Side-chain changes in a minibinder against TIGAR

The starting design was a 91-residue, three-helix minibinder set against the fructose-2,6-bisphosphatase TIGAR from Thoracicalcarea. Every statement about binding here comes from a prediction, with structures and outcomes alike computed rather than measured.

Target sequence: MASNPTKTGINPLQKPSSVSRPTPVMAVSFYVRLVRHGETDANVRRVVESHTPTPLNEVGRRQADALGAAWRAEGVSFHRVLSSDTTRAMETCQRALAAAGRPAPQPQPEPMLRERDVGQMAGLTYDEARRRWGDSQEADHCPAGSELPAAARLRAGRFFDRLVDELAAEGCDGAEVAVFSHAGLLHFLLQQLQQQHRLQLSAALLPAGELHFCHNTGQTRLHVRRGSDGELAISCEFLHRDDHLTGDLAPTVYLMPSLGKIPRDSVGVDKPFEECMAGDA

Starting binder: MKEEKRKEFRKIFEQAAKKVAKEFAKADGDDLDKLFEYLNSVLKDAVNKVIDLFGDKEDDEEFDKEIHEPYKEIMYEFIKKIEEAEEERRR

Predicted complex (target, then binder):
């Protein structure tokens, strides 16, 4: 028996009043690239950023330029470009597109792509925040008034569904879209798509069997298809790819939710995960 | 925290939950983004009111917990309703 909760008195939402007469569903396909912004000084100092308007540092600008150079070499053209409206995401977007050197649509600022609002955690180091509120992405303790992980996942999923609907309505079969956002939000989005059974990440994409966090300017390419039944099927063509970062920019670790830092050279093509060093502090 | 302050605290969150429930009852499910934004706004305002009235006390950790539980409880209940409406729309 469903009833109003005693504490809130909340009734179920009314069903939509719109006429839901089915329209013939056409199969469409398009591609979405999810990109994390470039490095900031807060990233280097291990300071929680959230909504703070931190700019890219010099390394972050070089990372964005390298991403654009890789896109130039690939010859990719974007149908739409959307970006979190934070300074660091917009700057990454603008620099990468400039370095790509091809005509691109004007980036659309998108507040729904902002990092999770972590309230009082912003401005603290990760160690300080961990001492107060823990270090689990699934932990339900966070500053009062901050955006709960479930709320961030819902926001990310709603942005994605809206984007898919808009692209499908435009009839843009084969289009490529760029989406610039943040490590936390992109992680939540991928989790949401997996939990909804719309995306399956093969074991070959997971360096230690777990979805890792995207490195600065890392990119994920999703192939989004809507079948005649109206269901989305999403495949991941590459996950958190960052091989455009070479030399002194090259990442040396994967950052894992459960395992922390794992050296990349210990998770190579012919190295089983069990050979990785445990207990990097 | 004194019992009379705890009572006032609970009223602030109860009023916030009632405001959100009233708006959810009126809503056309076609605009779930607006409902979600409204939910966040109202609860953030409630938290700010409680912090303004009771914040900067020597028992910060217990204070955070007392705010966090009702905030989380209300937020998760409404998120669940939005998720249910989304599943129904997807068919």
């Amino acid at each position: 028996m469903a009833s109003n909760p005693t504490k809130t008195g909340i009734n179920p939402l009314q069903k939509p009043s719109s006429v839901s007469r089915p329209t013939p569903v056409m199969a469409v396909s398009f591609y979405v690239r999810l990109v994390r912004h470039g490095e900031t000084d807060a990233n280097v100092r291990r300071v929680v950023e959230s909504h703070t308007p931190t700019p890219l540092n010099e390394v972050g600008r070089r990372q964005a330029d390298a991403l654009g150079a890789a896109w130039r070499a690939e010859g990719v053209s974007f149908h739409r470009v959307l970006s979190s409206d934070t300074t660091r995401a917009m700057e990454t977007c603008q620099r990468a597109l400039a370095a790509a050197g091809r005509p691109a649509p004007q980036p659309q600022p998108e507040p729904m792509l902002r990092e999770r609002d972590v309230g009082q955690m912003a401005g603290l180091t990760y160690d300080e925040a961990r001492r107060r509120w823990g270090d689990s992405q699934e932990a339900d303790h966070c500053p009062a008034g901050s955006e709960l992980p479930a709320a961030a996942r819902l926001r990310a999923g709603r942005f994605f569904d809206r984007l898919v609907d808009e692209l499908a309505a435009e009839g843009c079969d084969g289009a490529e879209v760029a989406v610039f956002s943040h490590a936390g939000l992109l992680h939540f989005l991928l989790q949401q798509l997996q939990q909804q059974h719309r995306l399956q990440l093969s074991a070959a994409l997971l360096p230690a069997g777990e979805l890792h966090f995207c490195h600065n300017t890392g990119q994920t390419r999703l192939h989004v298809r809507r079948g005649s039944d109206g269901e989305l099927a999403i495949s991941c063509e590459f996950l958190h790819r960052d091989d455009h970062l070479t030399g002194d920019l090259a990442p040396t670790v994967y950052l894992m939710p459960s395992l922390g830092k794992i050296p990349r050279d210990s998770v190579g093509v012919d190295k089983p995960f069990e050979e990785c060093m445990a207990g990097d502090a | 925290m004194k019992e009379e302050k705890r009572k006032e605290f609970r009223k602030i969150f109860e009023q916030a939950a009632k405001k959100v429930a009233k708006e959810f009852a009126k809503a056309d499910g076609d605009d779930l983004d607006k409902l979600f934004e409204y939910l966040n706004s109202v609860l953030k305002d409630a938290v700010n009111k409680v912090i303004d009235l009771f914040g900067d006390k020597e028992d910060d950790e217990e204070f955070d917990k007392e705010i966090h539980e009702p905030y989380k409880e209300i937020m998760y209940e409404f998120i669940k309703k939005i998720e249910e409406a989304e599943e129904e729309r997807r068919r």

Binder helix 3 made most of the contacts. Its Ile67, His68, Tyr71, Lys72, Met75 and Tyr76 lay along the target loop from Asp140 to Leu148. Binder Phe36, Ile79 and Ile82 covered the following target helix around Ala151 and Leu154, and helix 1 met the target's N-terminal segment. Salt bridges joined binder Asp33 and Glu86 to target Arg158, Lys44 to target Asp117, Asp64 to target Arg132, Lys72 to target Asp140, and Arg90 to target Asp161. Each step changed the best binder so far, called the parent.

Step 1 flagged Lys26→Arg/Lys81→Ile as probably indistinguishable from the parent in predicted binding. Position 26, in helix 1, gave up a faint contact with target Gln14. In helix 3, Lys81 had rested on target Ile10 and Leu13, whereas Ile81 met Leu13 and Lys15 in a shifted pose. Contacts along the N-terminal segment seemed merely to have been traded, and the parent stayed.

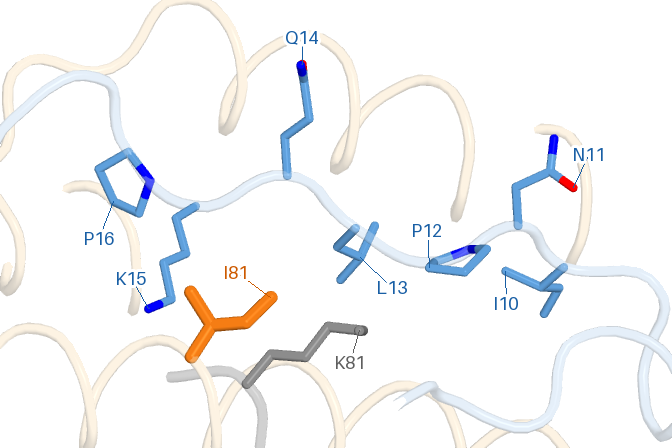
Lys81→Ile beside target Ile10 to Pro16, with the old side chain gray, the new one orange and target residues blue. The close-ups each come from a single predicted structure, whose polar contacts are dashed; only those that persist from model to model count as bonds in the text.

Under Gln15→Glu/Asp64→Trp, in step 2, the predicted interface became far weaker. No reliable pose emerged, and the pair was dropped. Gln15 in helix 1 had made no steady contact, but Asp64 in helix 3 had paired with target Arg132. Replacing that carboxylate with a bulky, neutral ring was the likelier cause.

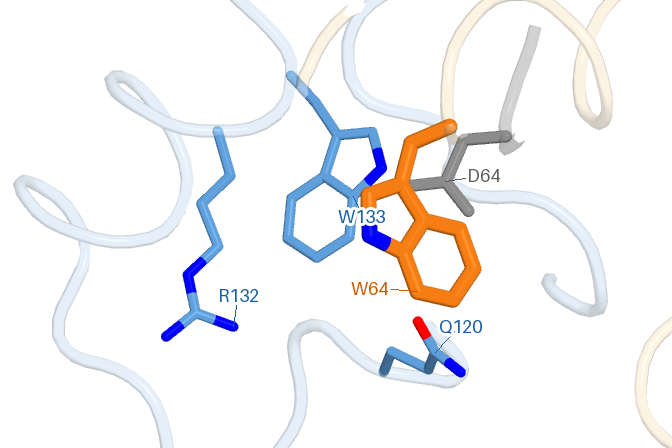
Asp64→Trp with target Gln120, Arg132 and Trp133.

Once Phe13→Tyr/Lys18→Asn/Lys72→Arg was introduced in step 3, the binder was predicted to be neither tighter nor weaker. In helix 1, Tyr13 only grazed target Ala144, and position 18 stayed out of contact. Arg72 exchanged the lysine's salt bridge to target Asp140 for a hydrogen bond to its backbone and lost touch with target Leu148. Gains and losses apparently balanced, and nothing was kept.

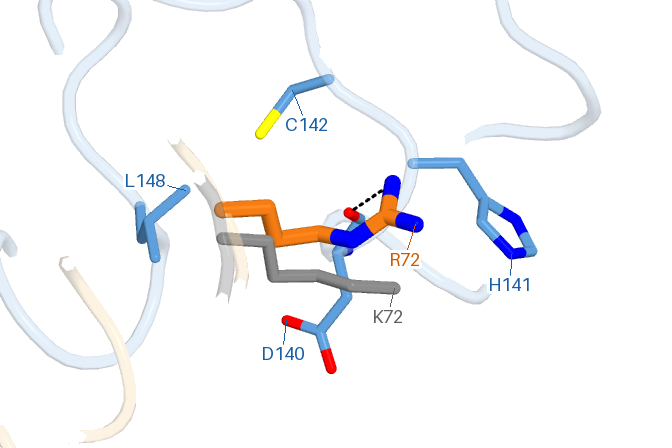
Lys72→Arg with target Asp140, His141, Cys142 and Leu148.

Step 4 flagged Lys18→Asn/Phe36→Leu/Asn40→Gln as a far tighter binder in the prediction. In helix 2, Asn40 had lacked a steady partner, while Gln40, one methylene longer, hydrogen-bonded to target Glu147. Leu36 kept the phenylalanine's contacts with target Leu154 and Arg155 but left Ala151, and Asn18 brushed target Ile10. The pose moved, bringing binder Tyr71 onto target Ala144. Since Asn18 had also appeared in the neutral step 3, the longer amide and smaller hydrophobe were the likelier contributors, though neither was isolated. This design became the parent.

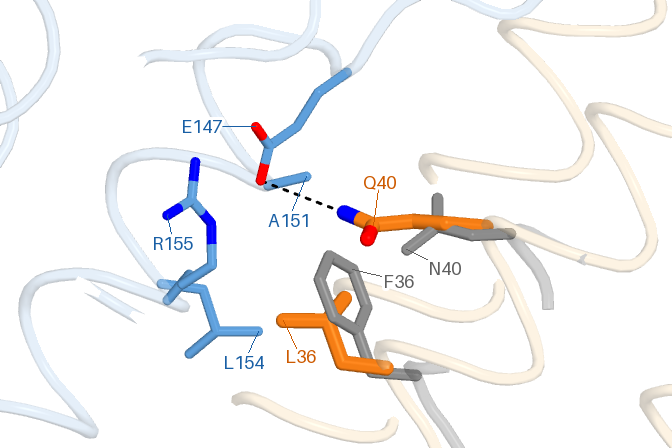
Phe36→Leu/Asn40→Gln with target Glu147, Ala151, Leu154 and Arg155.

Under Ala17→Val/Asp60→Ser/Tyr76→Val, in step 5, the modelled interface became weaker. Tyr76 had hydrogen-bonded to target Asp140 and covered Leu148 and Ala150, but the short valine scarcely reached the target. Val17 in helix 1 only skimmed target Ile10, where alanine had packed, and loop position 60 made no steady contact either way. The bridge from binder Asp64 to target Arg132 also disappeared. Any of these losses could have mattered, and the parent stood.

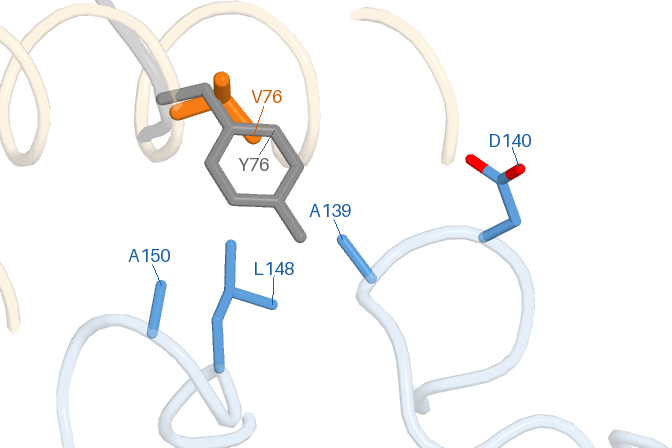
Tyr76→Val with target Ala139, Asp140, Leu148 and Ala150.

Once His68→Phe/Lys81→Pro/Glu87→Arg entered helix 3 in step 6, predicted binding became far weaker. The variant could not be placed with confidence and was discarded. Phenylalanine could not supply the hydrogen bonds His68 had made to the backbone of target Asp140 and Cys142. Proline, replacing a lysine that lay against target Pro12, may have distorted the helix. Glu87 had had no steady partner.

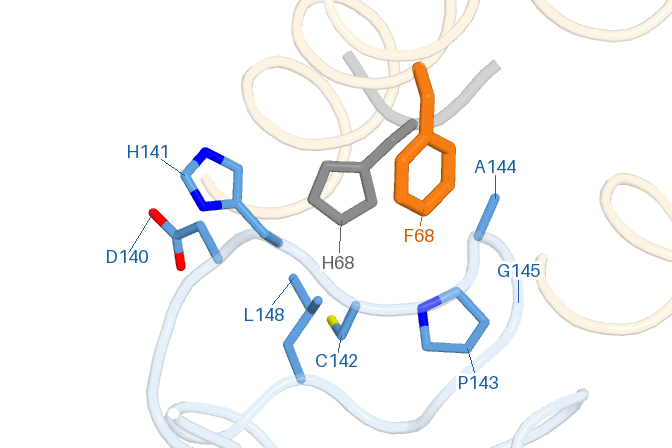
His68→Phe laid onto the parent's pose, with target Asp140 to Gly145 and Leu148.

Step 7 flagged Leu36→Phe/Tyr71→Asp/Ile79→Val as far looser than the parent in the model. It gave no dependable pose and was set aside. Tyr71 had spanned target Ala144, Gly145 and Leu148 while hydrogen-bonding to the backbone of Ser146, so a short, charged aspartate was probably a poor substitute. The other changes undid part of step 4 and trimmed the side chain covering target Ala150 and Ala151, so they may have shared the blame.

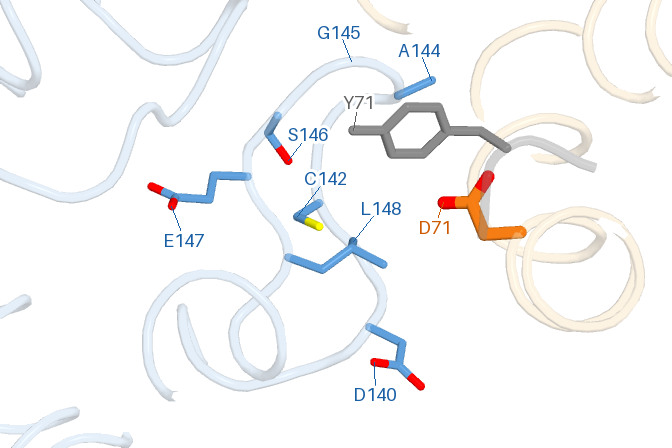
Tyr71→Asp laid onto the parent's pose, with target Asp140, Cys142 and Ala144 to Leu148.

Under Asp33→Asn/Arg90→Lys, in step 8, the computed interface became much weaker. In a shifted pose, Lys90 near the end of helix 3 preserved the salt bridge to target Asp161. Asn33 in helix 2 still touched target Arg158, but through a hydrogen bond in place of a salt bridge. That pointed to the charge at position 33 as important, although it was not tested alone. The parent was retained.

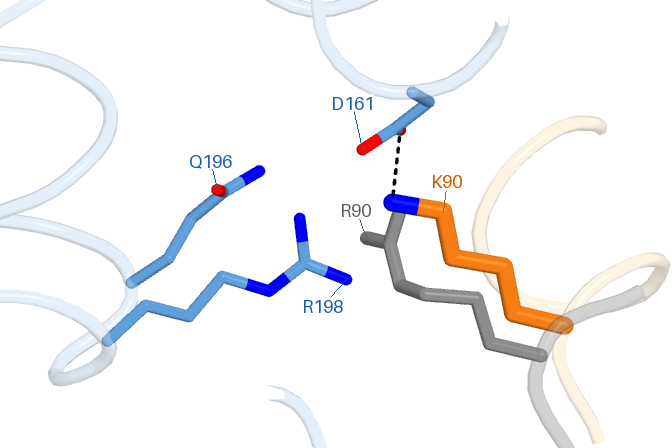
Arg90→Lys with target Asp161, Gln196 and Arg198.

Once Leu36→Trp/Met75→Leu/Glu77→Leu was introduced in step 9, the design was expected to bind far more weakly. It had no trustworthy pose and went no further. Tryptophan may have been too large for the spot Leu36 occupied against target Leu154 and Arg155, and a branched leucine may have fitted target Leu148 less well than the flexible Met75. Glu77 had made no steady contact in the parent.

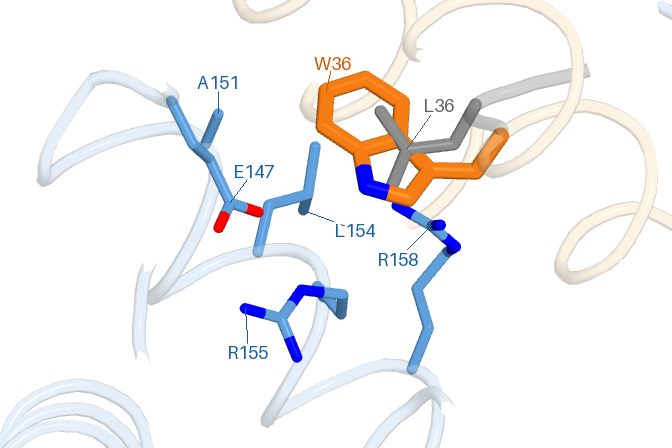
Leu36→Trp with target Glu147, Ala151, Leu154, Arg155 and Arg158.

Step 10 flagged His68→Met/Tyr76→Leu as probably tighter than the parent in the prediction. The histidine's hydrogen bonds to the target backbone gave way to methionine packing against target Ala139 and Ala144. Leu76 held on to target Leu148 but lost the tyrosine's contacts with Asp140 and Ala150. Nonpolar side chains may have suited the shifted pose because they cost less to strip of water. Both changes were carried forward, with their separate shares unknown.

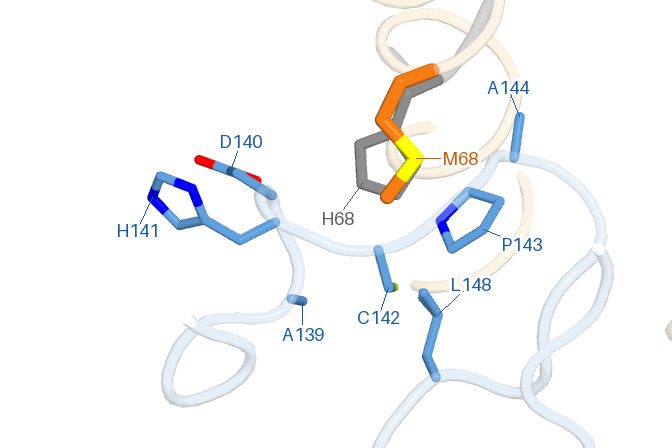
His68→Met with target Ala139 to Ala144 and Leu148.

Under Leu32→Pro/Leu76→Tyr/Glu86→Lys, in step 11, the predicted interface became far weaker. The pose was uncertain and the variant was dropped. Leu32 had leaned on target Arg158, and Glu86 had formed a salt bridge with it. Proline could have disturbed helix 2, while lysine would have set a positive charge near that arginine. These seemed likelier causes than Tyr76, which earlier parents had accommodated.

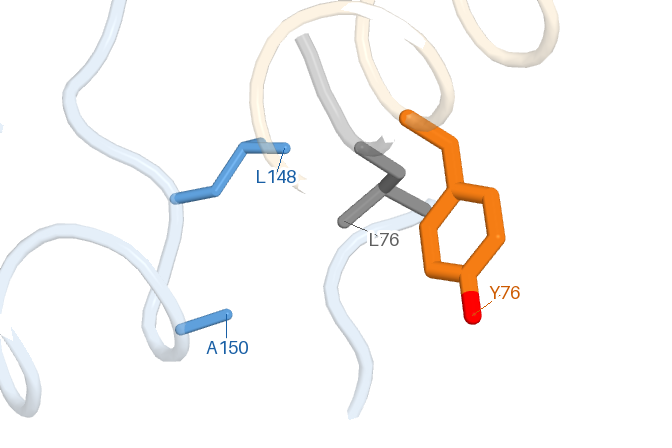
Leu76→Tyr laid onto the parent's pose, with target Leu148 and Ala150.

Once Lys81→Val/Glu86→Asp was introduced in step 12, the modelled binding became tighter. Lys81 had touched target Pro12, whereas Val81 settled against Lys15 and Pro16. Asp86, like the glutamate, bridged to target Arg158 and stayed near the like-charged Asp161. As the pose moved, binder Phe24 reached target Pro16, Glu73 met target Thr8, and Glu84 formed a salt bridge with target Lys15. A better-seated N-terminal segment was a plausible reason, though Ile81 in step 1 had shown that a nonpolar residue here did not guarantee a gain. This became the parent.

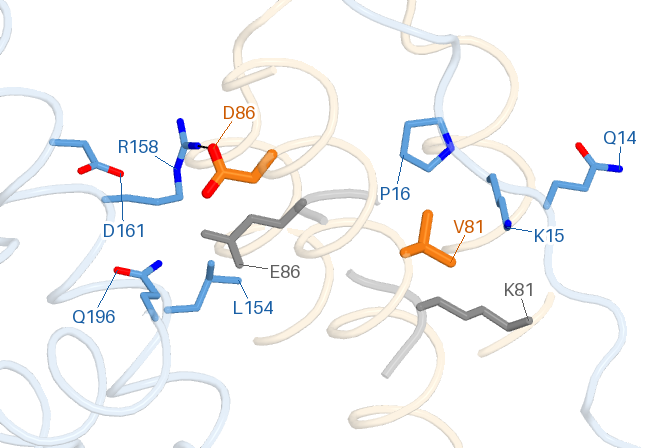
Lys81→Val/Glu86→Asp with target Lys15, Pro16, Arg158 and Asp161.

Step 13 flagged Asp28→Gly/Ile67→Arg as far looser in predicted binding. No credible pose was found, and the parent remained. Loop residue Asp28 had only brushed target Ser17, while Ile67 had sat on target Ala144. A long, positively charged side chain at that small nonpolar contact was the stronger suspect.

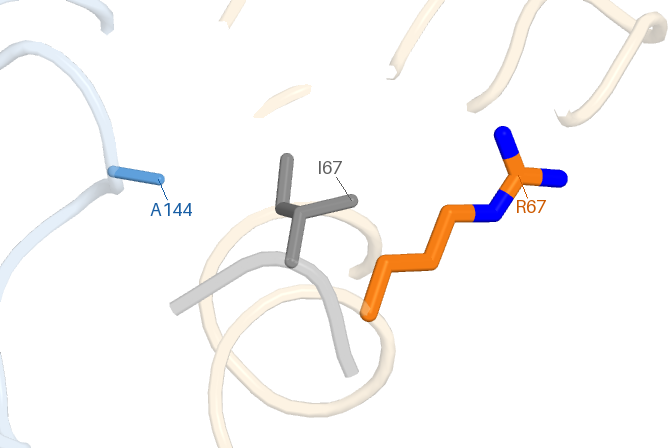
Ile67→Arg laid onto the parent's pose, with target Ala144.

Under Ala25→Asn/Asp52→Ala/Ile67→Arg, in step 14, the computed interface became far weaker. This variant also lacked a reliable pose and was discarded. Ala25 in helix 1 had rested against target Gln14, and Asp52 in helix 2 had made no steady contact. Arg67 was the change shared with step 13, which added to the case against it without clearing Asn25.

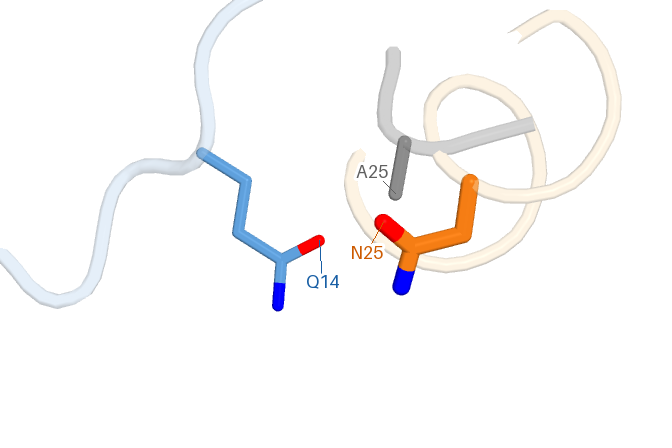
Ala25→Asn laid onto the parent's pose, with target Gln14.

Once Lys5→Ile/Asp28→Gly was introduced in step 15, the design became a weaker binder in the prediction. Position 5 in helix 1 stayed off the interface, and Gly28 grazed target Pro16 instead of Ser17. Binder Val81 traded target Lys15 for Leu13. These small differences did not clearly explain the loss, though glycine may have loosened the loop. Neither change was kept.

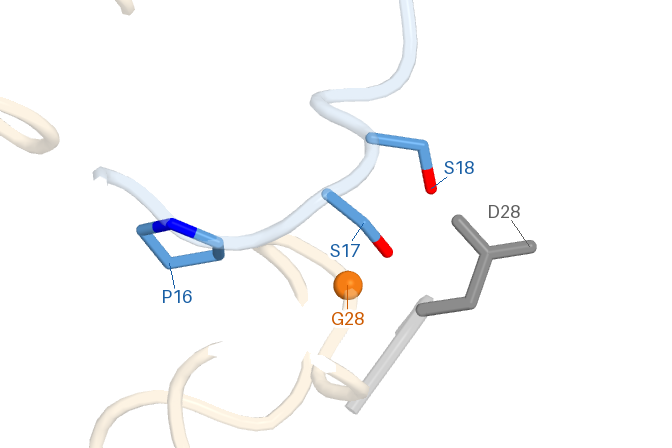
Asp28→Gly with target Pro16, Ser17 and Ser18.

Step 16 flagged Ile67→Arg/Met68→Asp/Arg89→Gln as probably indistinguishable from the parent in computed binding. Arg67 kept the contact with target Ala144 but lay near the positive Arg132. Asp68 left target Ala139, packed against Pro143 and Ala144, and hydrogen-bonded to Trp133 and the Ala144 backbone. Binder Asp56 gained a salt bridge to target Arg132. Gln89, late in helix 3, lost most of the arginine's packing on target Val19 and Arg21 but removed a like charge beside Arg158. The effects appeared to cancel, and the parent stayed.

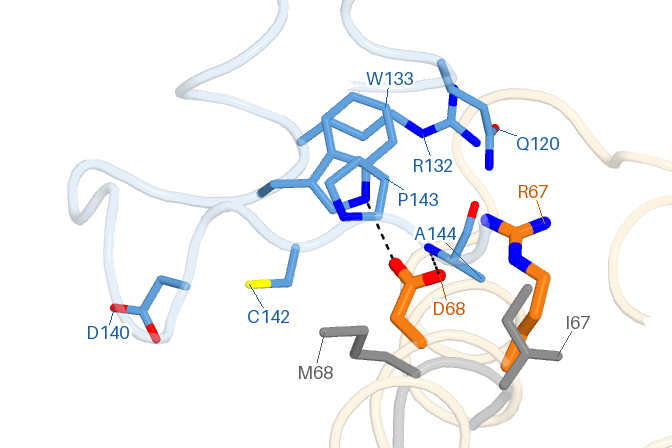
Ile67→Arg/Met68→Asp with target Arg132, Trp133, Pro143 and Ala144.

Under Ile67→Arg/Arg89→Gln, in step 17, the predicted interface became far weaker. The variant could not be placed reliably and was dropped. It differed from step 16 only in keeping Met68, so Asp68 was what had made this pair tolerable. The aspartate probably did so through its hydrogen bonds, or by offsetting the charge of binder Arg67 near target Arg132.

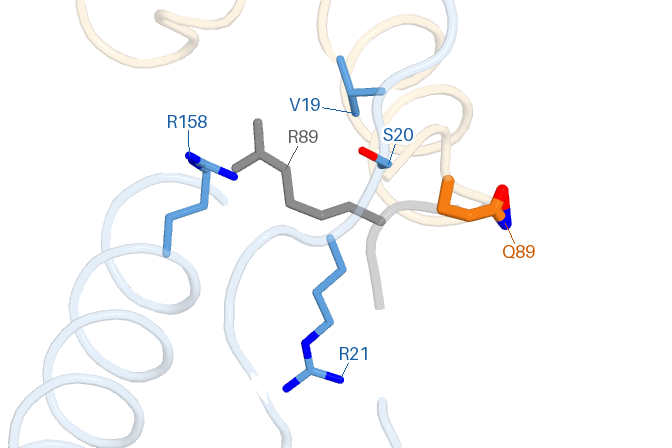
Arg89→Gln laid onto the parent's pose, with target Val19, Ser20, Arg21 and Arg158.

The best design was the one from step 12, carrying Lys18→Asn/Phe36→Leu/Asn40→Gln/His68→Met/Tyr76→Leu/Lys81→Val/Glu86→Asp. Its interface was modelled with confidence, and it was predicted to bind far better than the start.

Final binder: MKEEKRKEFRKIFEQAANKVAKEFAKADGDDLDKLLEYLQSVLKDAVNKVIDLFGDKEDDEEFDKEIMEPYKEIMLEFIKVIEEADEERRR

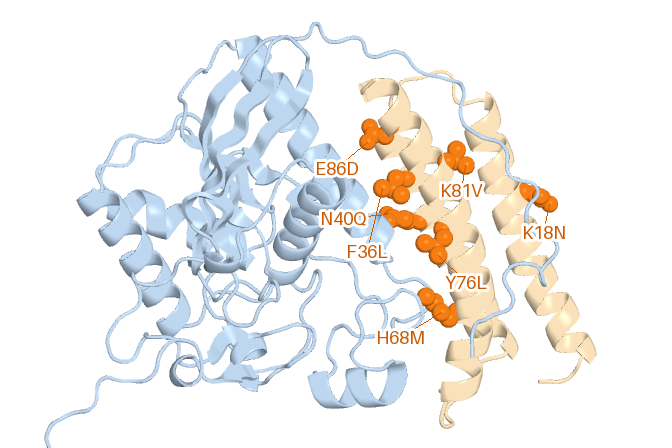
The final complex, with the target pale blue, the binder pale orange and side chains that differ from the start as orange spheres.

The predictions favored a largely nonpolar face over the target loop from Ala139 to Leu148, built from binder Val47, Ile67, Met68, Tyr71, Met75 and Leu76, with the tyrosine also hydrogen-bonding to the backbone. They favored leucine at 36 against target Leu154 together with glutamine at 40, although the latter's bond to target Glu147 was not among the final contacts. Val81 and Phe24 supplied nonpolar packing at target Pro16. Around this face, the preferred designs kept complementary charges: acids at 33 and 86 for target Arg158, an acid at 64 for target Arg132, and bases at 44 and 90 for target Asp117 and Asp161.

Judging from changes made in groups, the predictions disfavored neutralizing or reversing those acids, prolines in the helices, a large aromatic at 36, short side chains at 71 or 76, and glycine at 28. Arginine at 67 was tolerated only with aspartate at 68, and even then brought no predicted gain.